The target is an SRPBCC family protein from Hymenobacter. The site is a largely hydrophobic helical surface fringed with arginines, and the binder is a 64-residue miniprotein with three helices.

Target sequence: MVYTNLVTALASFLRVVPIPLQQIFQAGRGIPAITGTSVVTPWNAVGQSRRVFFASGDSAREEITHYQEGRYFAYRVSEFTLGAKYVAKYAVGEWWRSEQAGQTTVRWRYTFVPKNVLVRPFLALFIRYRWLPYMRAAMARVQQAAAQQLPPANAPTR

Starting binder: MELFFGPGLSPDNFSDEEIKVIVSFVKKMTGEEDKEFTKEEAFEKFVEIFIKYGPEAFFRFFNN

Predicted starting complex, target first:
Amino acid sequence: MVYTNLVTALASFLRVVPIPLQQIFQAGRGIPAITGTSVVTPWNAVGQSRRVFFASGDSAREEITHYQEGRYFAYRVSEFTLGAKYVAKYAVGEWWRSEQAGQTTVRWRYTFVPKNVLVRPFLALFIRYRWLPYMRAAMARVQQAAAQQLPPANAPTR
Amino acid sequence: MELFFGPGLSPDNFSDEEIKVIVSFVKKMTGEEDKEFTKEEAFEKFVEIFIKYGPEAFFRFFNN
Repeated sequence: MVYTNLVTALASFLRVVPIPLQQIFQAGRGIPAITGTSVVTPWNAVGQSRRVFFASGDSAREEITHYQEGRYFAYRVSEFTLGAKYVAKYAVGEWWRSEQAGQTTVRWRYTFVPKNVLVRPFLALFIRYRWLPYMRAAMARVQQAAAQQLPPANAPTR
Repeated sequence: MELFFGPGLSPDNFSDEEIKVIVSFVKKMTGEEDKEFTKEEAFEKFVEIFIKYGPEAFFRFFNN
């Protein structure tokens, strides 16, 4: 069994990629801030991997597993040193972007794969009280960053 | 904003095997080894312990 979290925000997704991780992923709910990544640029194709570093000295590996420019990407999170290492084998992150009626919807799903059946209740509490609020805060910062970047009000006529 | 959780935070969403682990953990953390917990009581205490002490209580249980 897996534990899956989904957070949806109505915002311009187009600005997520150029926003520094440090601006989005700040410390909260016992989870340390992201301070940087390994030198893997670009990170936009299947098979590309990087390490993400945290202020606590912890880290995790992220590898892109699916990529559809501007629409969807997925990544596997492994080799983490955070407390989740005791209850989860790895995690999968997924991002969707869709547009309808001039509104952009961004969805972020994060799925933990438990180490075994017996740790599942503990993982559920961690997700409910720590991980999900952390995701909500990150998505709120994505929305704020997108709103602060003004789209061209007068797109050139063709 | 849309939220989705894995299994719900209800004792009914966990197997009898998982509930036994919760009861064992709660007994160890409270020192009430002889108390017969209902699954509702055990789950309520389980959540209280997590809120009060955080995930470190869980890590000690599984690492010792």

All structures and effects here come from computational prediction, and none has been confirmed by experiment. Each variant mutates the working design, the best binder so far, which is initially the starting one.

## Variant 1

How would you describe the impact of F46->A/I51->V/F58->I on binding? Negative, by prediction. Binder F46 in helix 2 lies against target P121, F122 and L125, whereas alanine only grazes L125. In helix 3, I58 keeps target F122 but loses L125, while V51 still reaches target Y129. Smaller side chains probably leave this hydrophobic patch underfilled.

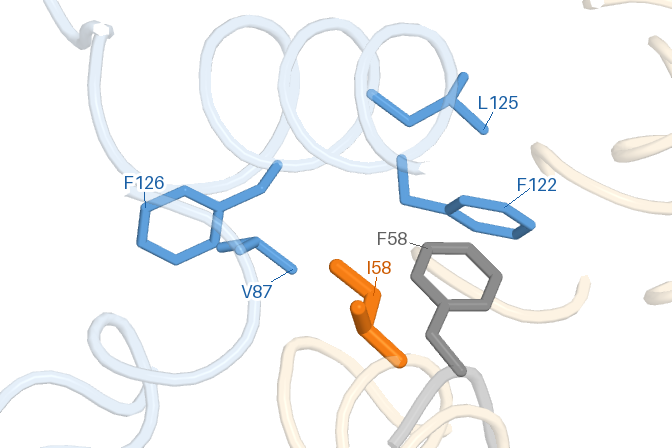
F58->I near target V87, F122, L125 and F126, with the old side chain gray, the new one orange and target residues blue. Here and below, any dashes link polar atoms that lie close in one sampled model; the description keeps to bonds found in a majority of the models.

## Variant 2

How does P7->K/F50->K/F59->A affect the thermodynamic favourability of binding? It is predicted to fall steeply, and no reliable complex emerges. Before mutation, binder P7 touches target Y3, F59 meets G83 and Y86, and F50 nestles among L125, F126, Y129 and R130. Lysine seems ill-suited to that last, mostly oily and partly positive setting, though its effect is not isolated.

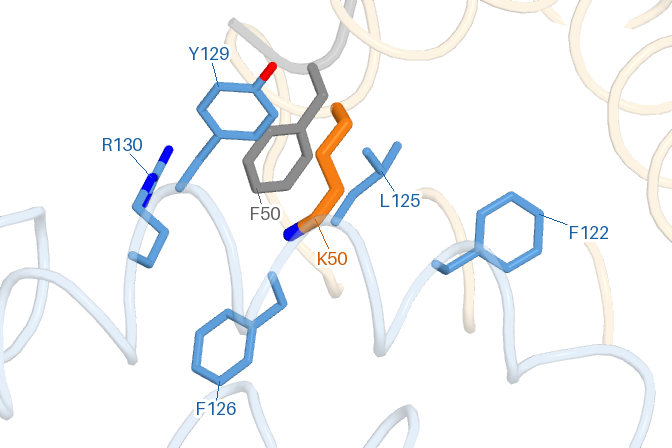
F50->K near target L125, F126, Y129 and R130.

## Variant 3

Is L3->G/E18->D expected to increase affinity? No; a large decrease is expected, with the binder's placement uncertain. Glycine removes the loop side chain that rests on target L132 and R136. Aspartate shortens the helix 1 residue that forms a salt bridge with target R120. Either could contribute.

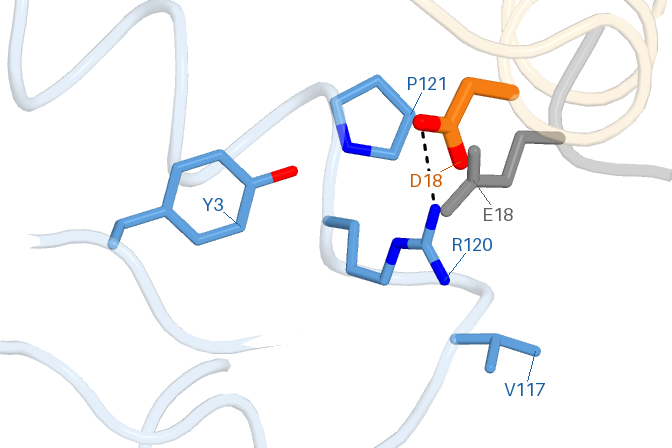
E18->D near target V117, R120 and P121.

## Variant 4

How does E18->Q/G54->Q/F59->D alter the interaction? The modelled interaction is enhanced, and this becomes the working design. Binder Q18 trades the salt bridge to target R120 for a hydrogen bond to the V117 backbone, adding contact with L118. D59 gives up target G83 but hydrogen-bonds to Y86, while Q54, like the glycine, only brushes R130. The new polar bonds may help, but the binder also shifts, so credit is hard to assign.

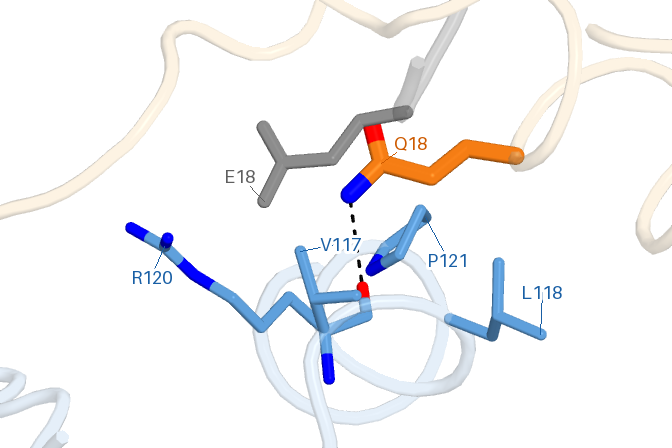
E18->Q near target V117, L118, R120 and P121.

## Variant 5

Does F50->V/K52->R/F62->I compromise binding relative to the working design? Yes, severely, according to the prediction, which finds no dependable arrangement. Binder F50 had covered target F122, L125 and F126, and F62 had covered Y86, V87, V119 and F122. Short, branched side chains probably cannot replace those rings. Binder K52 had scarcely reached target R130.

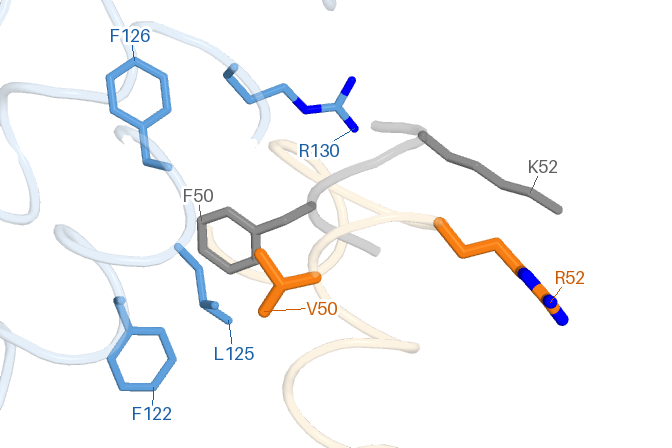
F50->V and K52->R near target F122, L125, F126 and R130.

## Variant 6

What does E17->D/I22->F/F62->I do to affinity? It sharply reduces predicted affinity. In helix 1, position 17 still skims target L118 and position 22 still meets P121. The clearer change is in helix 3, where I62 retains target Y86 but loses V87, V119 and F122. The binder shifts, and its F58 loses G83 and Y86, suggesting that F62 helps seat this helix.

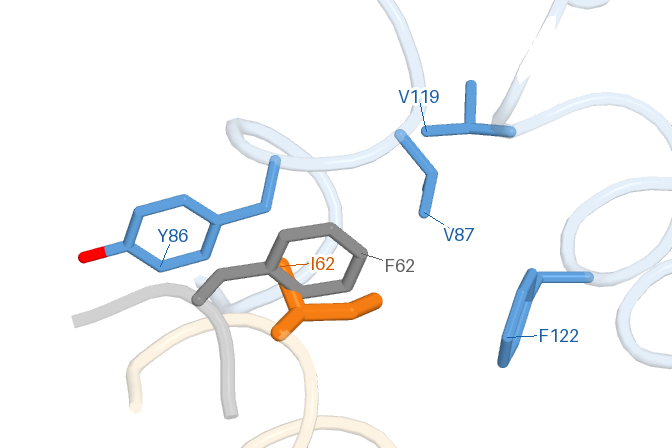
F62->I near target Y86, V87, V119 and F122.

## Variant 7

What impact does V21->M/P55->M have on binding? A positive one, the prediction says, so both mutations join the working design. Binder M21 keeps valine's partners, target L118 and F122. At the start of helix 3, proline barely reaches target G30, but M55 settles against G83 and F126. Binder Q54 also closes on target R130, while F58 loses G83 and Y86. Methionine's flexible, nonpolar reach plausibly covers more of the patch.

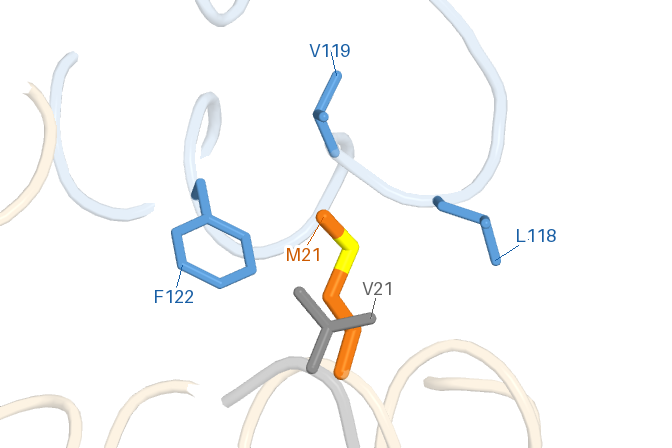
V21->M near target L118, V119 and F122.

## Variant 8

Does binding become more or less favourable with I22->V/I51->E/M55->H? Computed favourability goes down. Binder V22 and E51 preserve contact with target P121 and Y129, respectively, but H55 has no lasting partner where methionine met G83 and F126. Hydrogen bonds from binder positions 51 and 54 to target R130 also disappear. The more polar replacements may fit this edge less well.

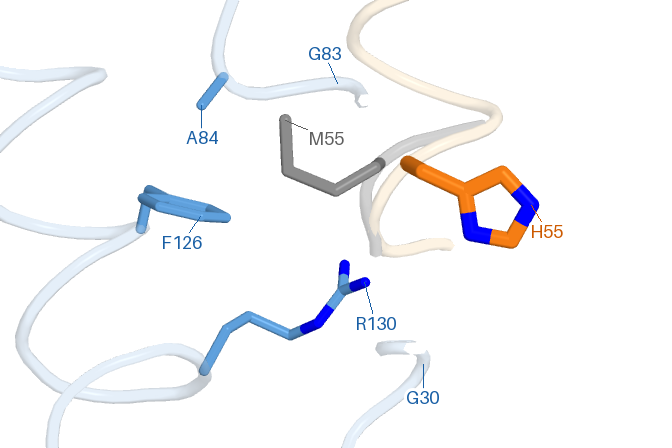
M55->H near target G83, F126 and R130.

## Variant 9

Should we expect I51->P/F58->W to increase affinity? No; a steep drop is expected. Binder W58 adds target Y86 and F126 to phenylalanine's V87 and F122, so touching more residues is not enough. P51 loses target Y129, and binder F50 and Q54 no longer lean on R130. Proline, lacking a backbone amide hydrogen, may disturb the end of helix 2.

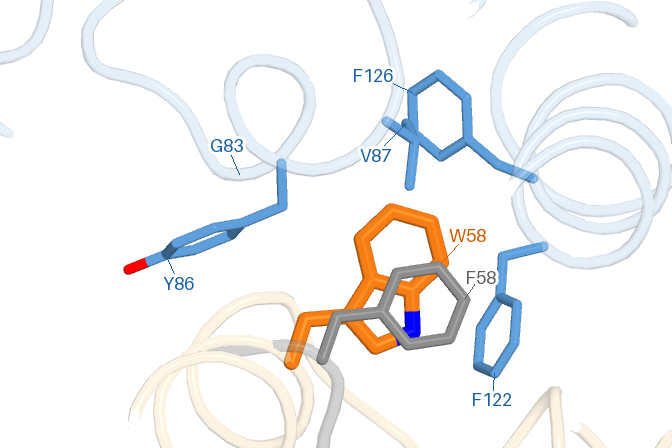
F58->W near target Y86, V87, F122 and F126.

## Variant 10

What happens to the interaction with E2->R/I51->P? It is greatly diminished in the model. Binder E2 lies against target R136, whereas arginine finds no stable contact, perhaps because like charges repel. P51 keeps target Y129 this time, but the binder moves and its F50 loses Y129. Proline is again a suspect.

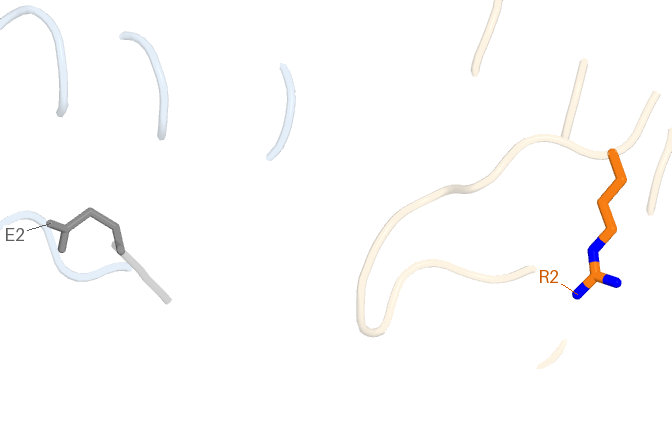
E2->R, with the old binder laid onto the new pose and no target residue close enough to draw.

## Variant 11

Does P7->D/F14->Y/F58->Y compromise binding? Yes, heavily, in a prediction that cannot place the binder with confidence. Binder P7 had touched target M1 and Y3, F14 had touched P121, and F58 had touched V87 and F122. Each replacement adds polarity, which may be costly against these mostly nonpolar partners.

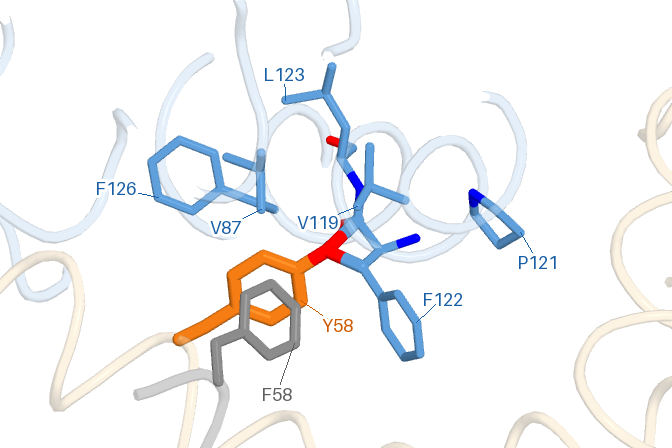
F58->Y near target V87, F122 and F126.

## Variant 12

And what does E2->L/P7->I/F46->L do to affinity? Predicted affinity falls a long way, leaving no trustworthy binding geometry. The mutations remove the binder's acid beside target R136, a proline that stiffens the loop, and the ring over target P121, F122 and L125. Their separate costs are unknown.

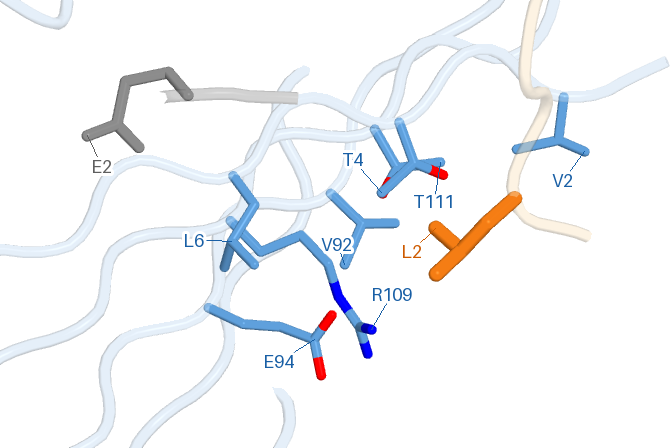
E2->L near target T4, L6 and R109, with the variant laid onto the earlier design's pose.

## Variant 13

How would you judge the impact of L3->F/F46->L/Q54->S? Strongly negative, as modelled. Binder F3 reaches target N5, I127 and L132, where leucine had only glancing contacts. However, L46 loses target P121, and S54 loses the hydrogen bond to R130. Binder F50 also leaves Y129 and R130, and F62 leaves F122. Extra loop contact apparently cannot offset the disturbed central packing.

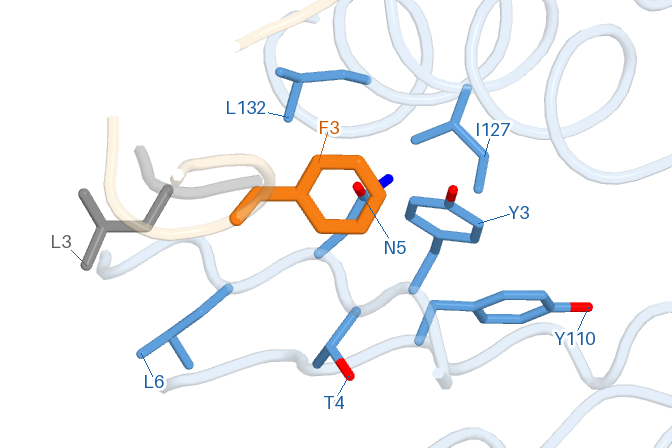
L3->F near target N5, I127 and L132.

## Variant 14

How is the favourability of binding affected by F5->S/E17->W/F46->W? It plunges in the prediction, and the complex is poorly defined. Binder F5 had contacted target T4, and E17 had hardly touched L118. Tryptophan may be too bulky for F46's place against target P121, F122 and L125, but no reliable structure confirms this.

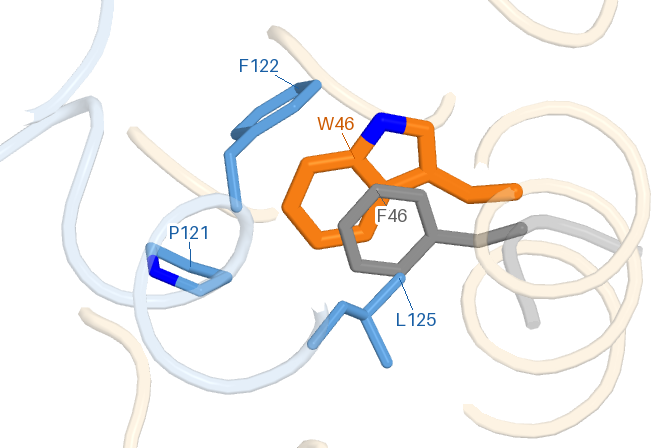
F46->W near target P121, F122 and L125, with the variant laid onto the earlier design's pose.

## Variant 15

Is F5->W/Q54->G expected to increase affinity? Yes, an increase is expected, and the working design takes both mutations. Binder W5 loses phenylalanine's packing and backbone hydrogen bond with target T4. Restoring G54 gives up the hydrogen bond to target R130. These contacts do not explain the gain, although glycine may ease the turn between helices 2 and 3.

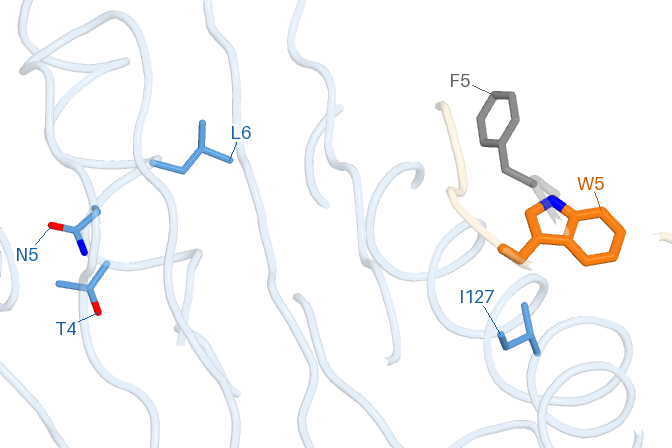
F5->W near target T4, N5, L6 and I127.

## Variant 16

How does F14->Y/M55->Y change the interaction? The predicted interaction is diminished. Binder Y14 still rests on target P121. Y55 keeps G83 and F126 and adds A84, with a hydrogen bond to its backbone. The contacts offer no clear reason for the decline.

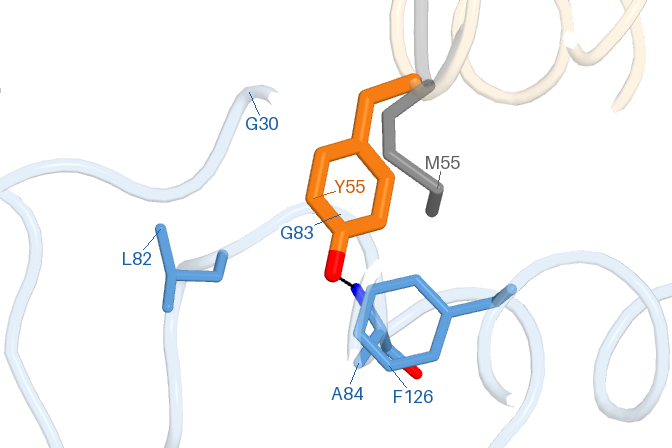
M55->Y near target G83, A84 and F126.

## What the target asks of a binder

The best design overall is variant 15, which carries F5->W/E18->Q/V21->M/P55->M/F59->D and is predicted to bind far better than the start.

Final binder: MELFWGPGLSPDNFSDEQIKMIVSFVKKMTGEEDKEFTKEEAFEKFVEIFIKYGMEAFDRFFNN

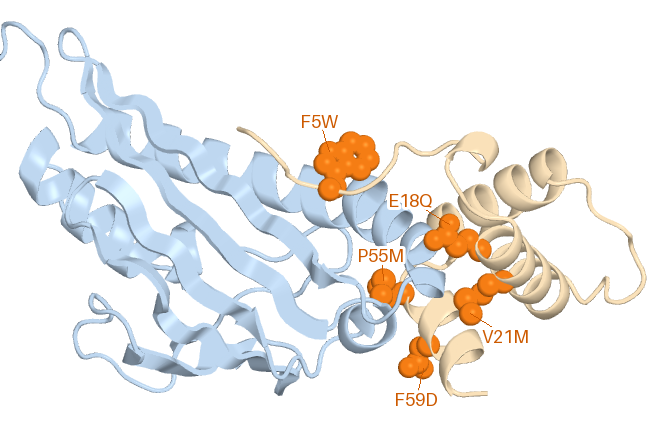
The final complex, with the target pale blue, the binder pale orange and side chains that differ from the start as orange spheres.

The predictions favor hydrophobic coverage of target P121, F122, L125, F126 and Y129. Binder F46, F50, F58 and F62 carry that interface, supported by L9, F14, I22, F25, V47, I51 and F61. Methionines at binder positions 21 and 55 extend the coverage, while Q18 and D59 supply hydrogen bonds at the rim, to the target's V117 backbone and Y86. Glycine is sufficient at binder position 54.

The predictions disfavor every variant that replaces one of the central phenylalanines, whether with a smaller, larger or more polar side chain. They also argue against proline at binder position 51 and against histidine or tyrosine at 55. Because mutations always come in groups, these preferences remain inferences.